# Editing a minibinder against a Cgi-121 family protein

The binder covers a largely helical surface of a Cgi-121 family member from *Anaeramoeba flamelloides*, where hydrophobic side chains lie among charged ones. The starting design has 76 residues and four helices. All structures and outcomes here come from computation, with no affinity measured.

Target: MTHEICDWNETKNESSKITIKFFSKINNAENIFSLVKKGEIEKCFINPETIISEEHLLMATIRARRNQKNNSMKTRTIESEILWCLSPYKGVGMAFKHFGLQENFTEAIVLSFEEQPDFSVIQGEELAFNDSILQKHSNVDKIKDIYQISEDEIQLTSLKESVIMKMSVNNLRL

Starting binder: MRRSRLRFRVAYKKVVKSSAAAIIFFLAADFVEEGRMEKAREIIKELGLSPEEEERYIRLLELFREAVEEVRRRRR

Folding the sequences together gives this model.
């Protein structure tokens, strides 16, 4: 699935093309880990257990792209910056640990800014990337723990609104 | 000393009641953190909200700015 995202800046709006795929039954996690660690794969791998909706991931991606264009990224690459922007944690290590590839993972959301991305290195079955499918694969208890969202808060708004709030104020991570 | 962050969090829960509102605040918050409060206000004003709702979001942005400034002073 291909998306266009807009960047907000003073002089002009500039859109970026992104491609997002969702894979299950991945059987070559070790190879993928190796390529990611070596910096040989220009794709962001996201833990689906931590993503509740398309908007959740897209908002973090928009902020990461803006940080890149403003030369204000916390991390070295746009791919790692997306994980940072998802994260409520104080340090980048915790962001990668929770939102990035998990040990022995079999599922991953894969995001690319490449013009013609090649996903053939990922040996698995493609799922639809939409809210219905994402909700079947997310772990609500883990998400509430990561973002420290109480049941009382969810009763007043929603889980998605609470997660977006936590991302919007990530600089207050004390 | 932590009053600004608490006041912001309380106000956020009272003001932001939809996914659309949460997304717009998320986008405006970036400009507040950059010190560009006027740009953040422009984003809110483009929503076409009632004057009462618009004022609530602008006040929320002001509370957020105060919270950001408080955090940054403590880290200096």
């Amino acid at each position: 699935m291909t998306h266009e995202i807009c960047d907000w800046n003073e002089t002009k709006n500039e859109s970026s093309k992104i491609t997002i795929k969702f894979f299950s039954k991945i059987n070559n996690a070790e190879n993928i880990f190796s390529l990611v660690k070596k910096g040989e794969i220009e794709k962001c791998f996201i833990n689906p257990e931590t993503i509740i909706s398309e908007e959740h991931l897209l908002m973090a991606t928009i902020r990461a792209r803006r940080n890149q264009k403003n030369n204000s990224m916390k991390t070295r690459t746009i791919e790692s910056e997306i994980l940072w922007c998802l994260s409520p944690y104080k340090g980048v290590g915790m962001a990668f640990k929770h939102f990035g590839l998990q040990e022995n993972f079999t599922e991953a959301i894969v995001l690319s800014f490449e013009e013609q991305p090649d996903f053939s290195v990922i040996q698995g079955e493609e799922l639809a990337f939409n809210d219905s499918i994402l909700q079947k694969h997310s772990n609500v208890d883990k998400i509430k723990d990561i973002y420290q969202i109480s049941e009382d808060e969810i009763q007043l708004t929603s889980l998605k609104e609470s997660v977006i709030m936590k991302m919007s104020v990530n600089n207050l991570r004390l | 000393m932590r009053r600004s962050r608490l006041r912001f969090r309380v106000a956020y829960k009272k003001v932001v009641k939809s996914s659309a509102a949460a997304i717009i605040f998320f986008l405006a918050a970036d400009f507040v953190e950059e010190g560009r409060m006027e740009k953040a206000r422009e984003i809110i004003k483009e929503l076409g909200l009632s004057p009462e709702e618009e004022e609530r979001y602008i006040r929320l942005l002001e509370l957020f700015r105060e919270a950001v400034e408080e955090v940054r002073r403590r880290r200096r």

Each round edits the running best and is compared with it.

## Round 1: R36K

The binder's loop residue R36 forms a salt bridge with the target's E10 but lies near its like-charged R66. With R36K, predicted affinity is about the same, and the starting design stays. The lysine finds no steady partner, so the lost attraction and the relieved repulsion may cancel.

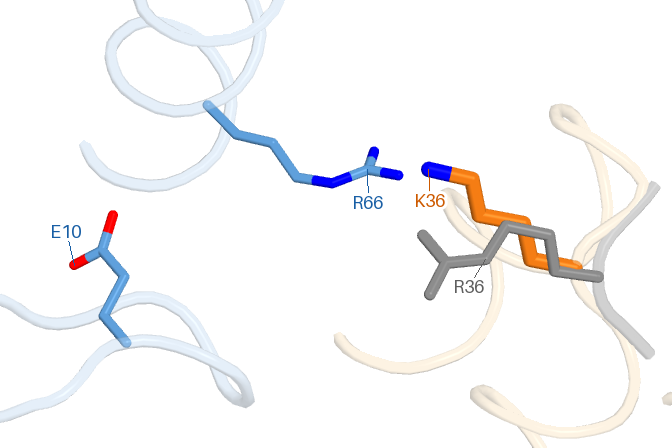
R36K near target E10 and R66, with the old side chain gray, the new one orange and target residues blue. Here and below, any dashes link polar atoms that lie close in one sampled model; the text goes by what most predictions agree on, which may be fewer bonds.

## Round 2: K13H

K13, in the binder's first helix, rests against target E153. Predicted affinity rises with K13H, which becomes the running best. Histidine keeps that contact and adds target L156, perhaps because a compact ring fits there better than a flexible chain.

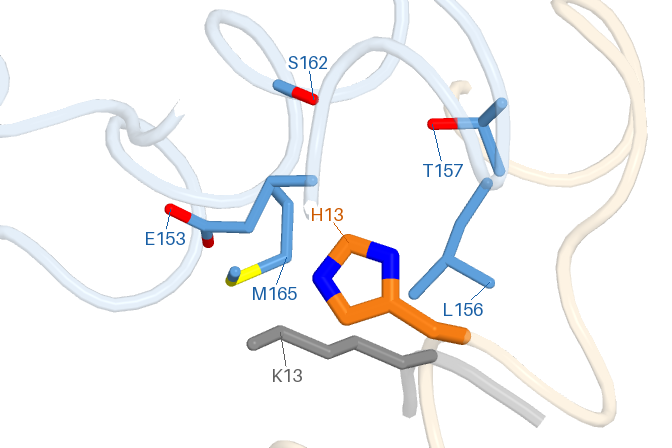
K13H with target E153, L156, T157, S162 and M165.

## Round 3: R9E and L49F

Neither R9, in the first helix, nor L49, in a loop, touches the target steadily. The edited design is predicted to bind far better, and both edits are kept. E9 lies against target M165 and forms a salt bridge with K166, despite nearby E153. F49 makes no steady contact, so the charge reversal is the likelier cause, though it is not tested alone.

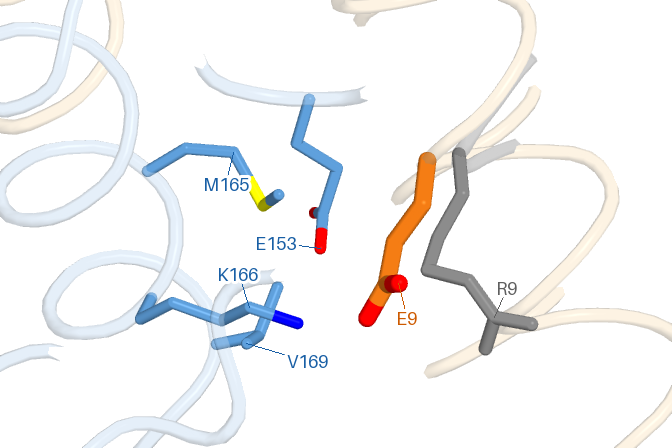
R9E with target E153, M165, K166 and V169.

## Round 4: A22L

A22, in the binder's second helix, sits against target I164. Predicted affinity falls sharply with A22L, which is discarded. No reliable complex is modelled, suggesting that leucine is too large for the space.

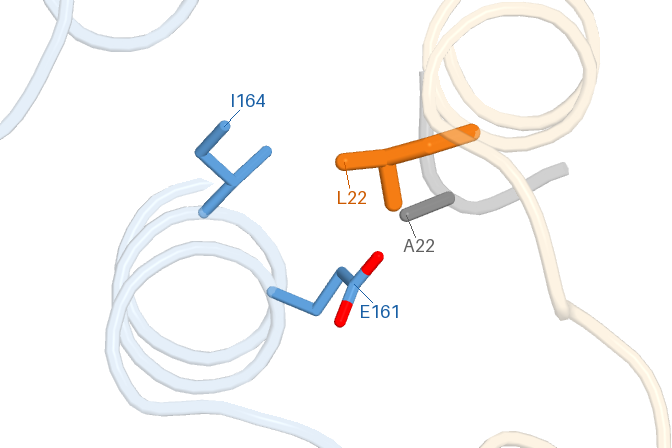
A22L beside target E161 and I164.

## Round 5: F26V and R75Q

F26, in the second helix, nestles among target M59, R63, I164, M167 and S168. R75, in the fourth, hydrogen-bonds to the backbone of target R173. The pair ranks far lower and is dropped. The binder shifts, V26 misses I164 and M167, and Q75 only grazes R173. Valine probably underfills the pocket, but either edit could contribute.

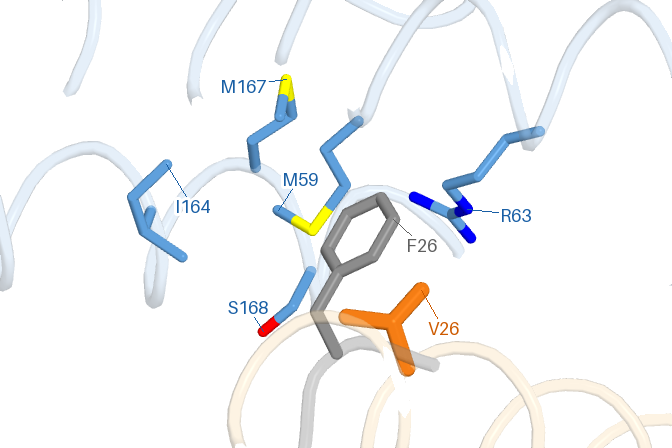
F26V among target M59, R63, I164, M167 and S168.

## Round 6: L27Q

L27, in the second helix, leans on target W8. With L27Q, predicted affinity is much lower, so leucine stays. The variant has no dependable placement on the target; a polar amide is probably a poor substitute for a hydrocarbon against tryptophan.

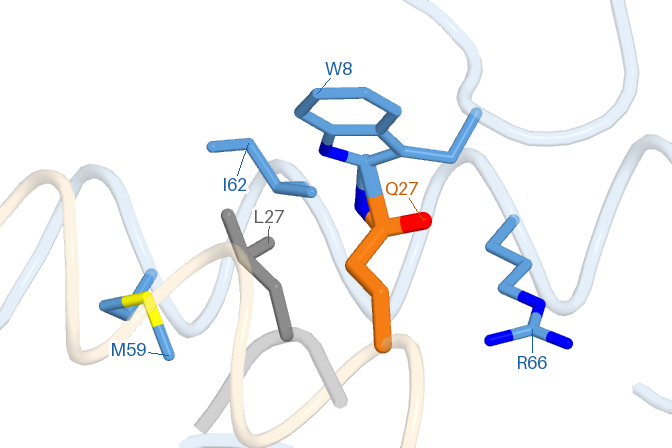
L27Q with target W8, M59, I62 and R66.

## Round 7: H13R, R36Q and F64S

H13 now hydrogen-bonds to target E153 and touches L156 and M165. R36 pairs with target E10, and F64, in the fourth helix, covers target V169 and L172. This variant is predicted to bind far worse and is set aside. Its binding mode is uncertain. Serine would plausibly leave a hydrophobic patch uncovered, but the edits cannot be separated.

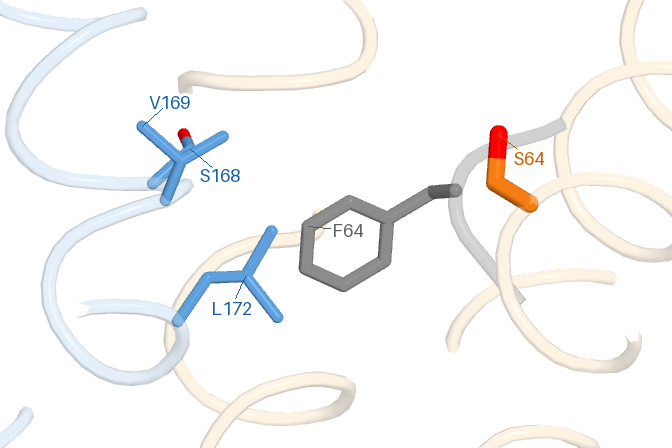
F64S near target S168, V169 and L172, with the variant laid onto the earlier design's pose.

## Round 8: A22I

A22I replaces the alanine that meets target I164. Predicted affinity falls steeply, and alanine remains. I22 touches target E161 and I164, but the binder's S19 and K17 lose backbone hydrogen bonds to target E161 and L156. Together with the leucine result, this suggests that bulk here pries the surfaces apart.

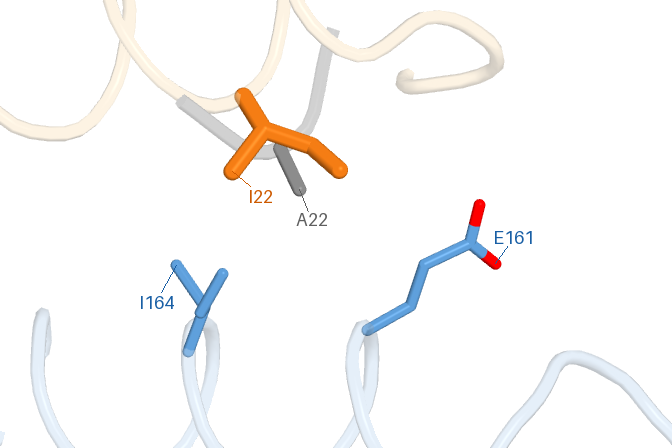
A22I beside target E161 and I164.

## Round 9: F26M

F26M edits the ring lying among target M59, R63, I164, M167 and S168. The design ranks higher and becomes the running best. M26 keeps M59, R63 and S168 as the binder shifts, bringing H13 against target T157 and letting S19 hydrogen-bond to target E55. Methionine's flexibility may permit this adjustment, since its own contacts do not explain the gain.

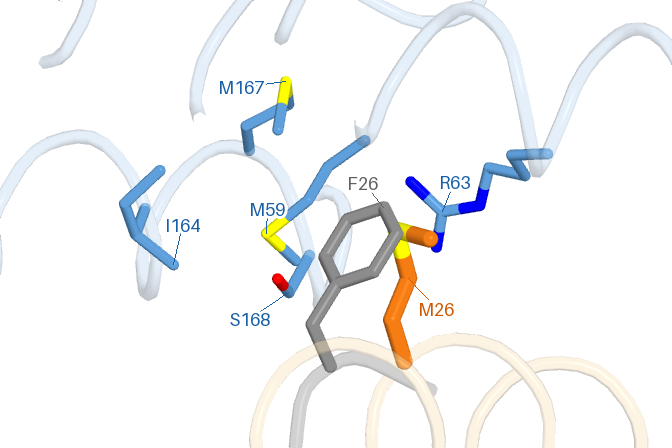
F26M among target M59, R63, I164, M167 and S168.

## Round 10: R5L, Y12W and I23S

In the first helix, R5 lies near the target's like-charged K166, and Y12 touches its M165. I23, in the second, meets target M59 and I62. Predicted affinity is higher, and all these edits are carried forward.

L5 covers target V169 and L172, W12 spreads across T157, E161 and M165, and S23 retains M59. The binder shifts again: M26 now also reaches I164 and M167, while E9 exchanges K166 for R173. Less repulsion and broader packing are plausible reasons, though no single edit can take the credit.

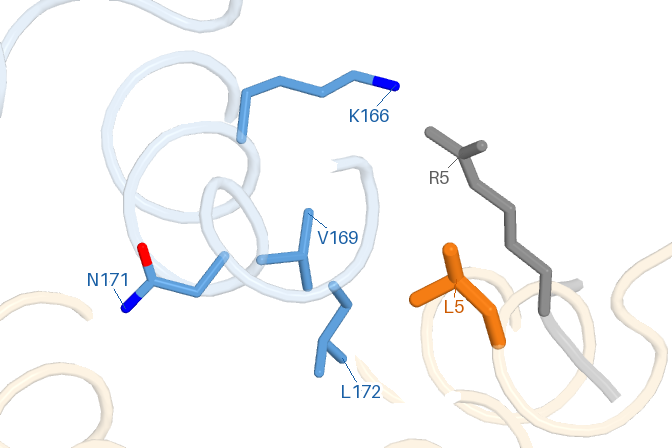
R5L with target K166, V169, N171 and L172.

## Round 11: E9L and V16A

E9 touches target M165 and forms a salt bridge with R173, while V16, in a loop, brushes target T157. Predicted affinity falls a long way, and neither edit is kept. L9 retains M165 without the salt bridge, A16 skims T157 and E161, and H13 loses its hydrogen bond to target E153. The missing negative charge may matter, although V16A could share the blame.

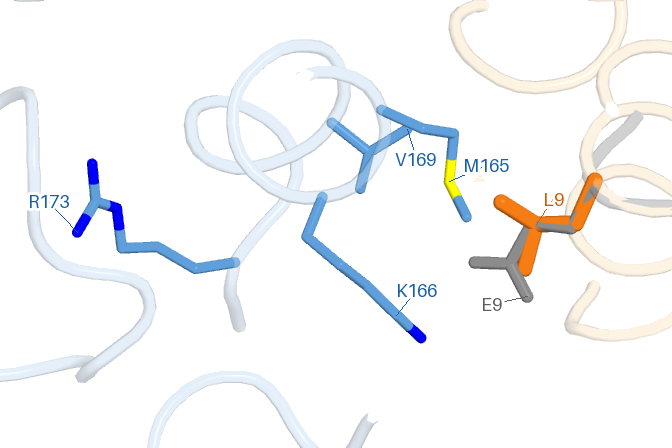
E9L with target M165, K166, V169 and R173.

## Round 12: M26Q and K39N

M26 occupies the pocket of target M59, R63, I164, M167 and S168; K39, in the third helix, has no steady target partner. The result ranks much lower and is discarded. Q26 hydrogen-bonds to the backbone of M59 but loses I164 and M167, while N39 stays clear of the target. The pocket probably prefers a nonpolar occupant, even at similar length.

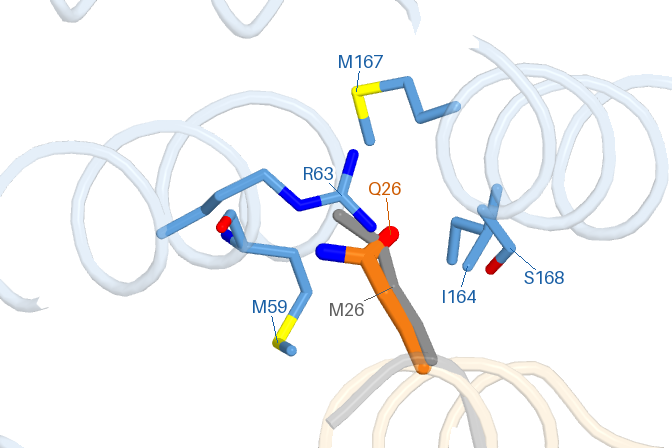
M26Q among target M59, R63, I164, M167 and S168.

## Round 13: R2E, V16R and E46M

R2, near the binder's N-terminus, hydrogen-bonds to the backbone of target L172. V16 grazes target T157, and E46, in the third helix, makes no steady contact. The variant is predicted to bind much worse, leaving the running best unchanged. M46 reaches target W8, but E2 and R16 find no lasting partners, and E9, W12 and H13 each lose contact or bonding. A loosened first helix may explain the loss.

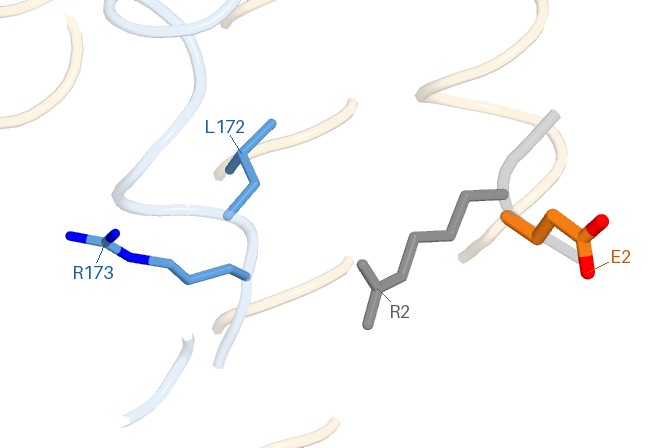
R2E near target L172 and R173.

## Round 14: F8V and M26T

F8, in the first helix, covers target M165 and V169, and M26 fills its pocket between target M59 and M167. Predicted affinity is far lower, so both edits are dropped. V8 scarcely reaches V169, and T26 keeps only M59 and S168. Both shorter side chains probably leave gaps, in unknown proportion.

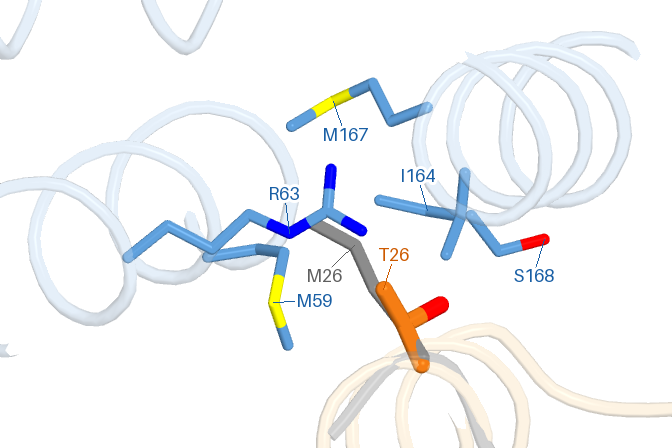
M26T among target M59, R63, I164, M167 and S168.

## Round 15: S19G, M26F and K39A

S19, in the second helix, hydrogen-bonds to target E55 and, through its backbone, to E161. M26 sits in its pocket, and K39 has no steady contact. Predicted affinity hardly changes, and the running best stands. G19 keeps only the backbone bond, F26 touches the same residues as methionine, and A39 stays off the interface. Either large hydrophobic residue appears workable at 26, though the edits could offset one another.

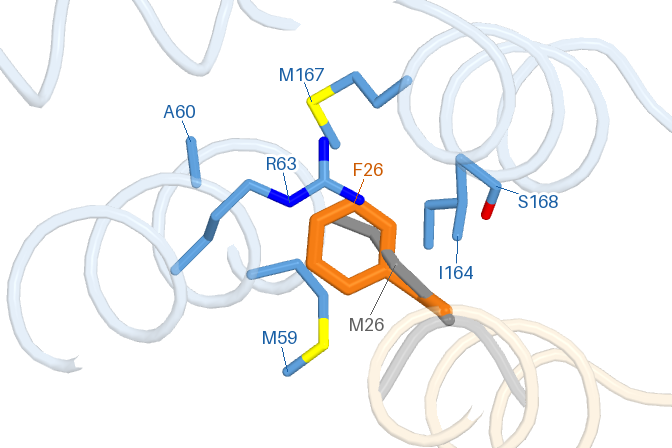
M26F among target M59, A60, R63, I164, M167 and S168.

## Round 16: S18G

The binder's loop residue S18 lightly touches target E161. S18G ranks about level and is not adopted. G18 gains a backbone hydrogen bond to E161 without evident benefit, and the serine side chain seems dispensable.

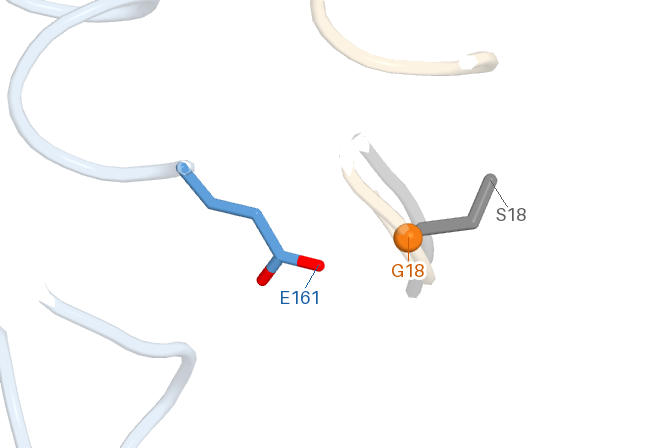
S18G beside target E161.

## Round 17: A20V, A22L and R36L

In the second helix, A20 brushes target E55 and A22 meets target I164; R36 pairs with target E10. Predicted affinity falls heavily, and the edits are rejected. No trustworthy complex emerges. A22L alone had that effect earlier, so little can be concluded about its companions.

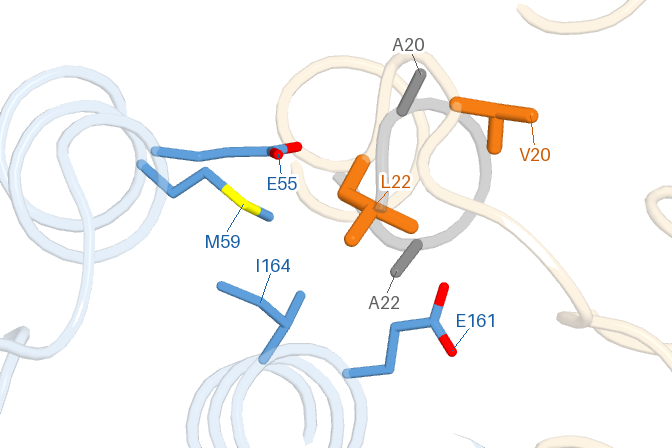
A22L and A20V with target E55, M59, E161 and I164.

## What the predictions favor

The best design is that of round 10, carrying R5L, R9E, Y12W, K13H, I23S, F26M and L49F. It is confidently modelled and predicted to bind far better than the start.

Final binder: MRRSLLRFEVAWHKVVKSSAAASIFMLAADFVEEGRMEKAREIIKELGFSPEEEERYIRLLELFREAVEEVRRRRR

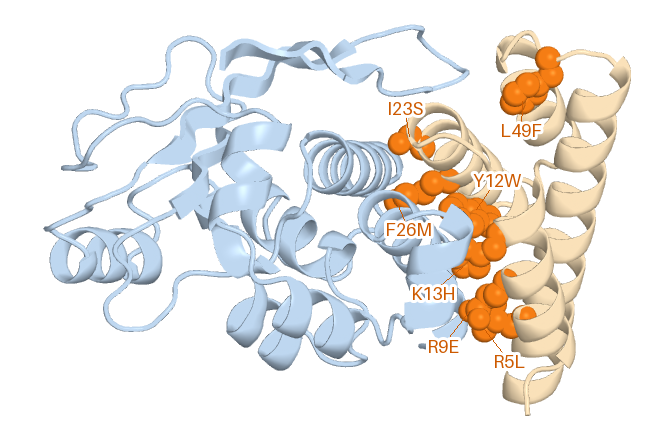
The final complex, with the target pale blue, the binder pale orange and side chains that differ from the start as orange spheres.

On the binder's second helix, the predictions favor a small residue at 22 against target I164, methionine or phenylalanine at 26 between target M59 and M167, and leucine at 27 against target W8. Nearby, binder D30 and E34 pair with target R63 and R66, though neither was edited.

Along target M165, V169 and L172, the best design places hydrophobic side chains at binder positions 5, 8, 12 and 64, with glutamate at 9 near target K166 and R173. Evidence for these comes from combined edits, whereas histidine at 13, facing target E153 and L156, improves predicted affinity on its own.

The predictions argue most directly against bulk at 22 and a polar amide at 27. Less directly, they discourage short or polar residues at 26, shrinking 8 or 64, and removing the negative charge at 9.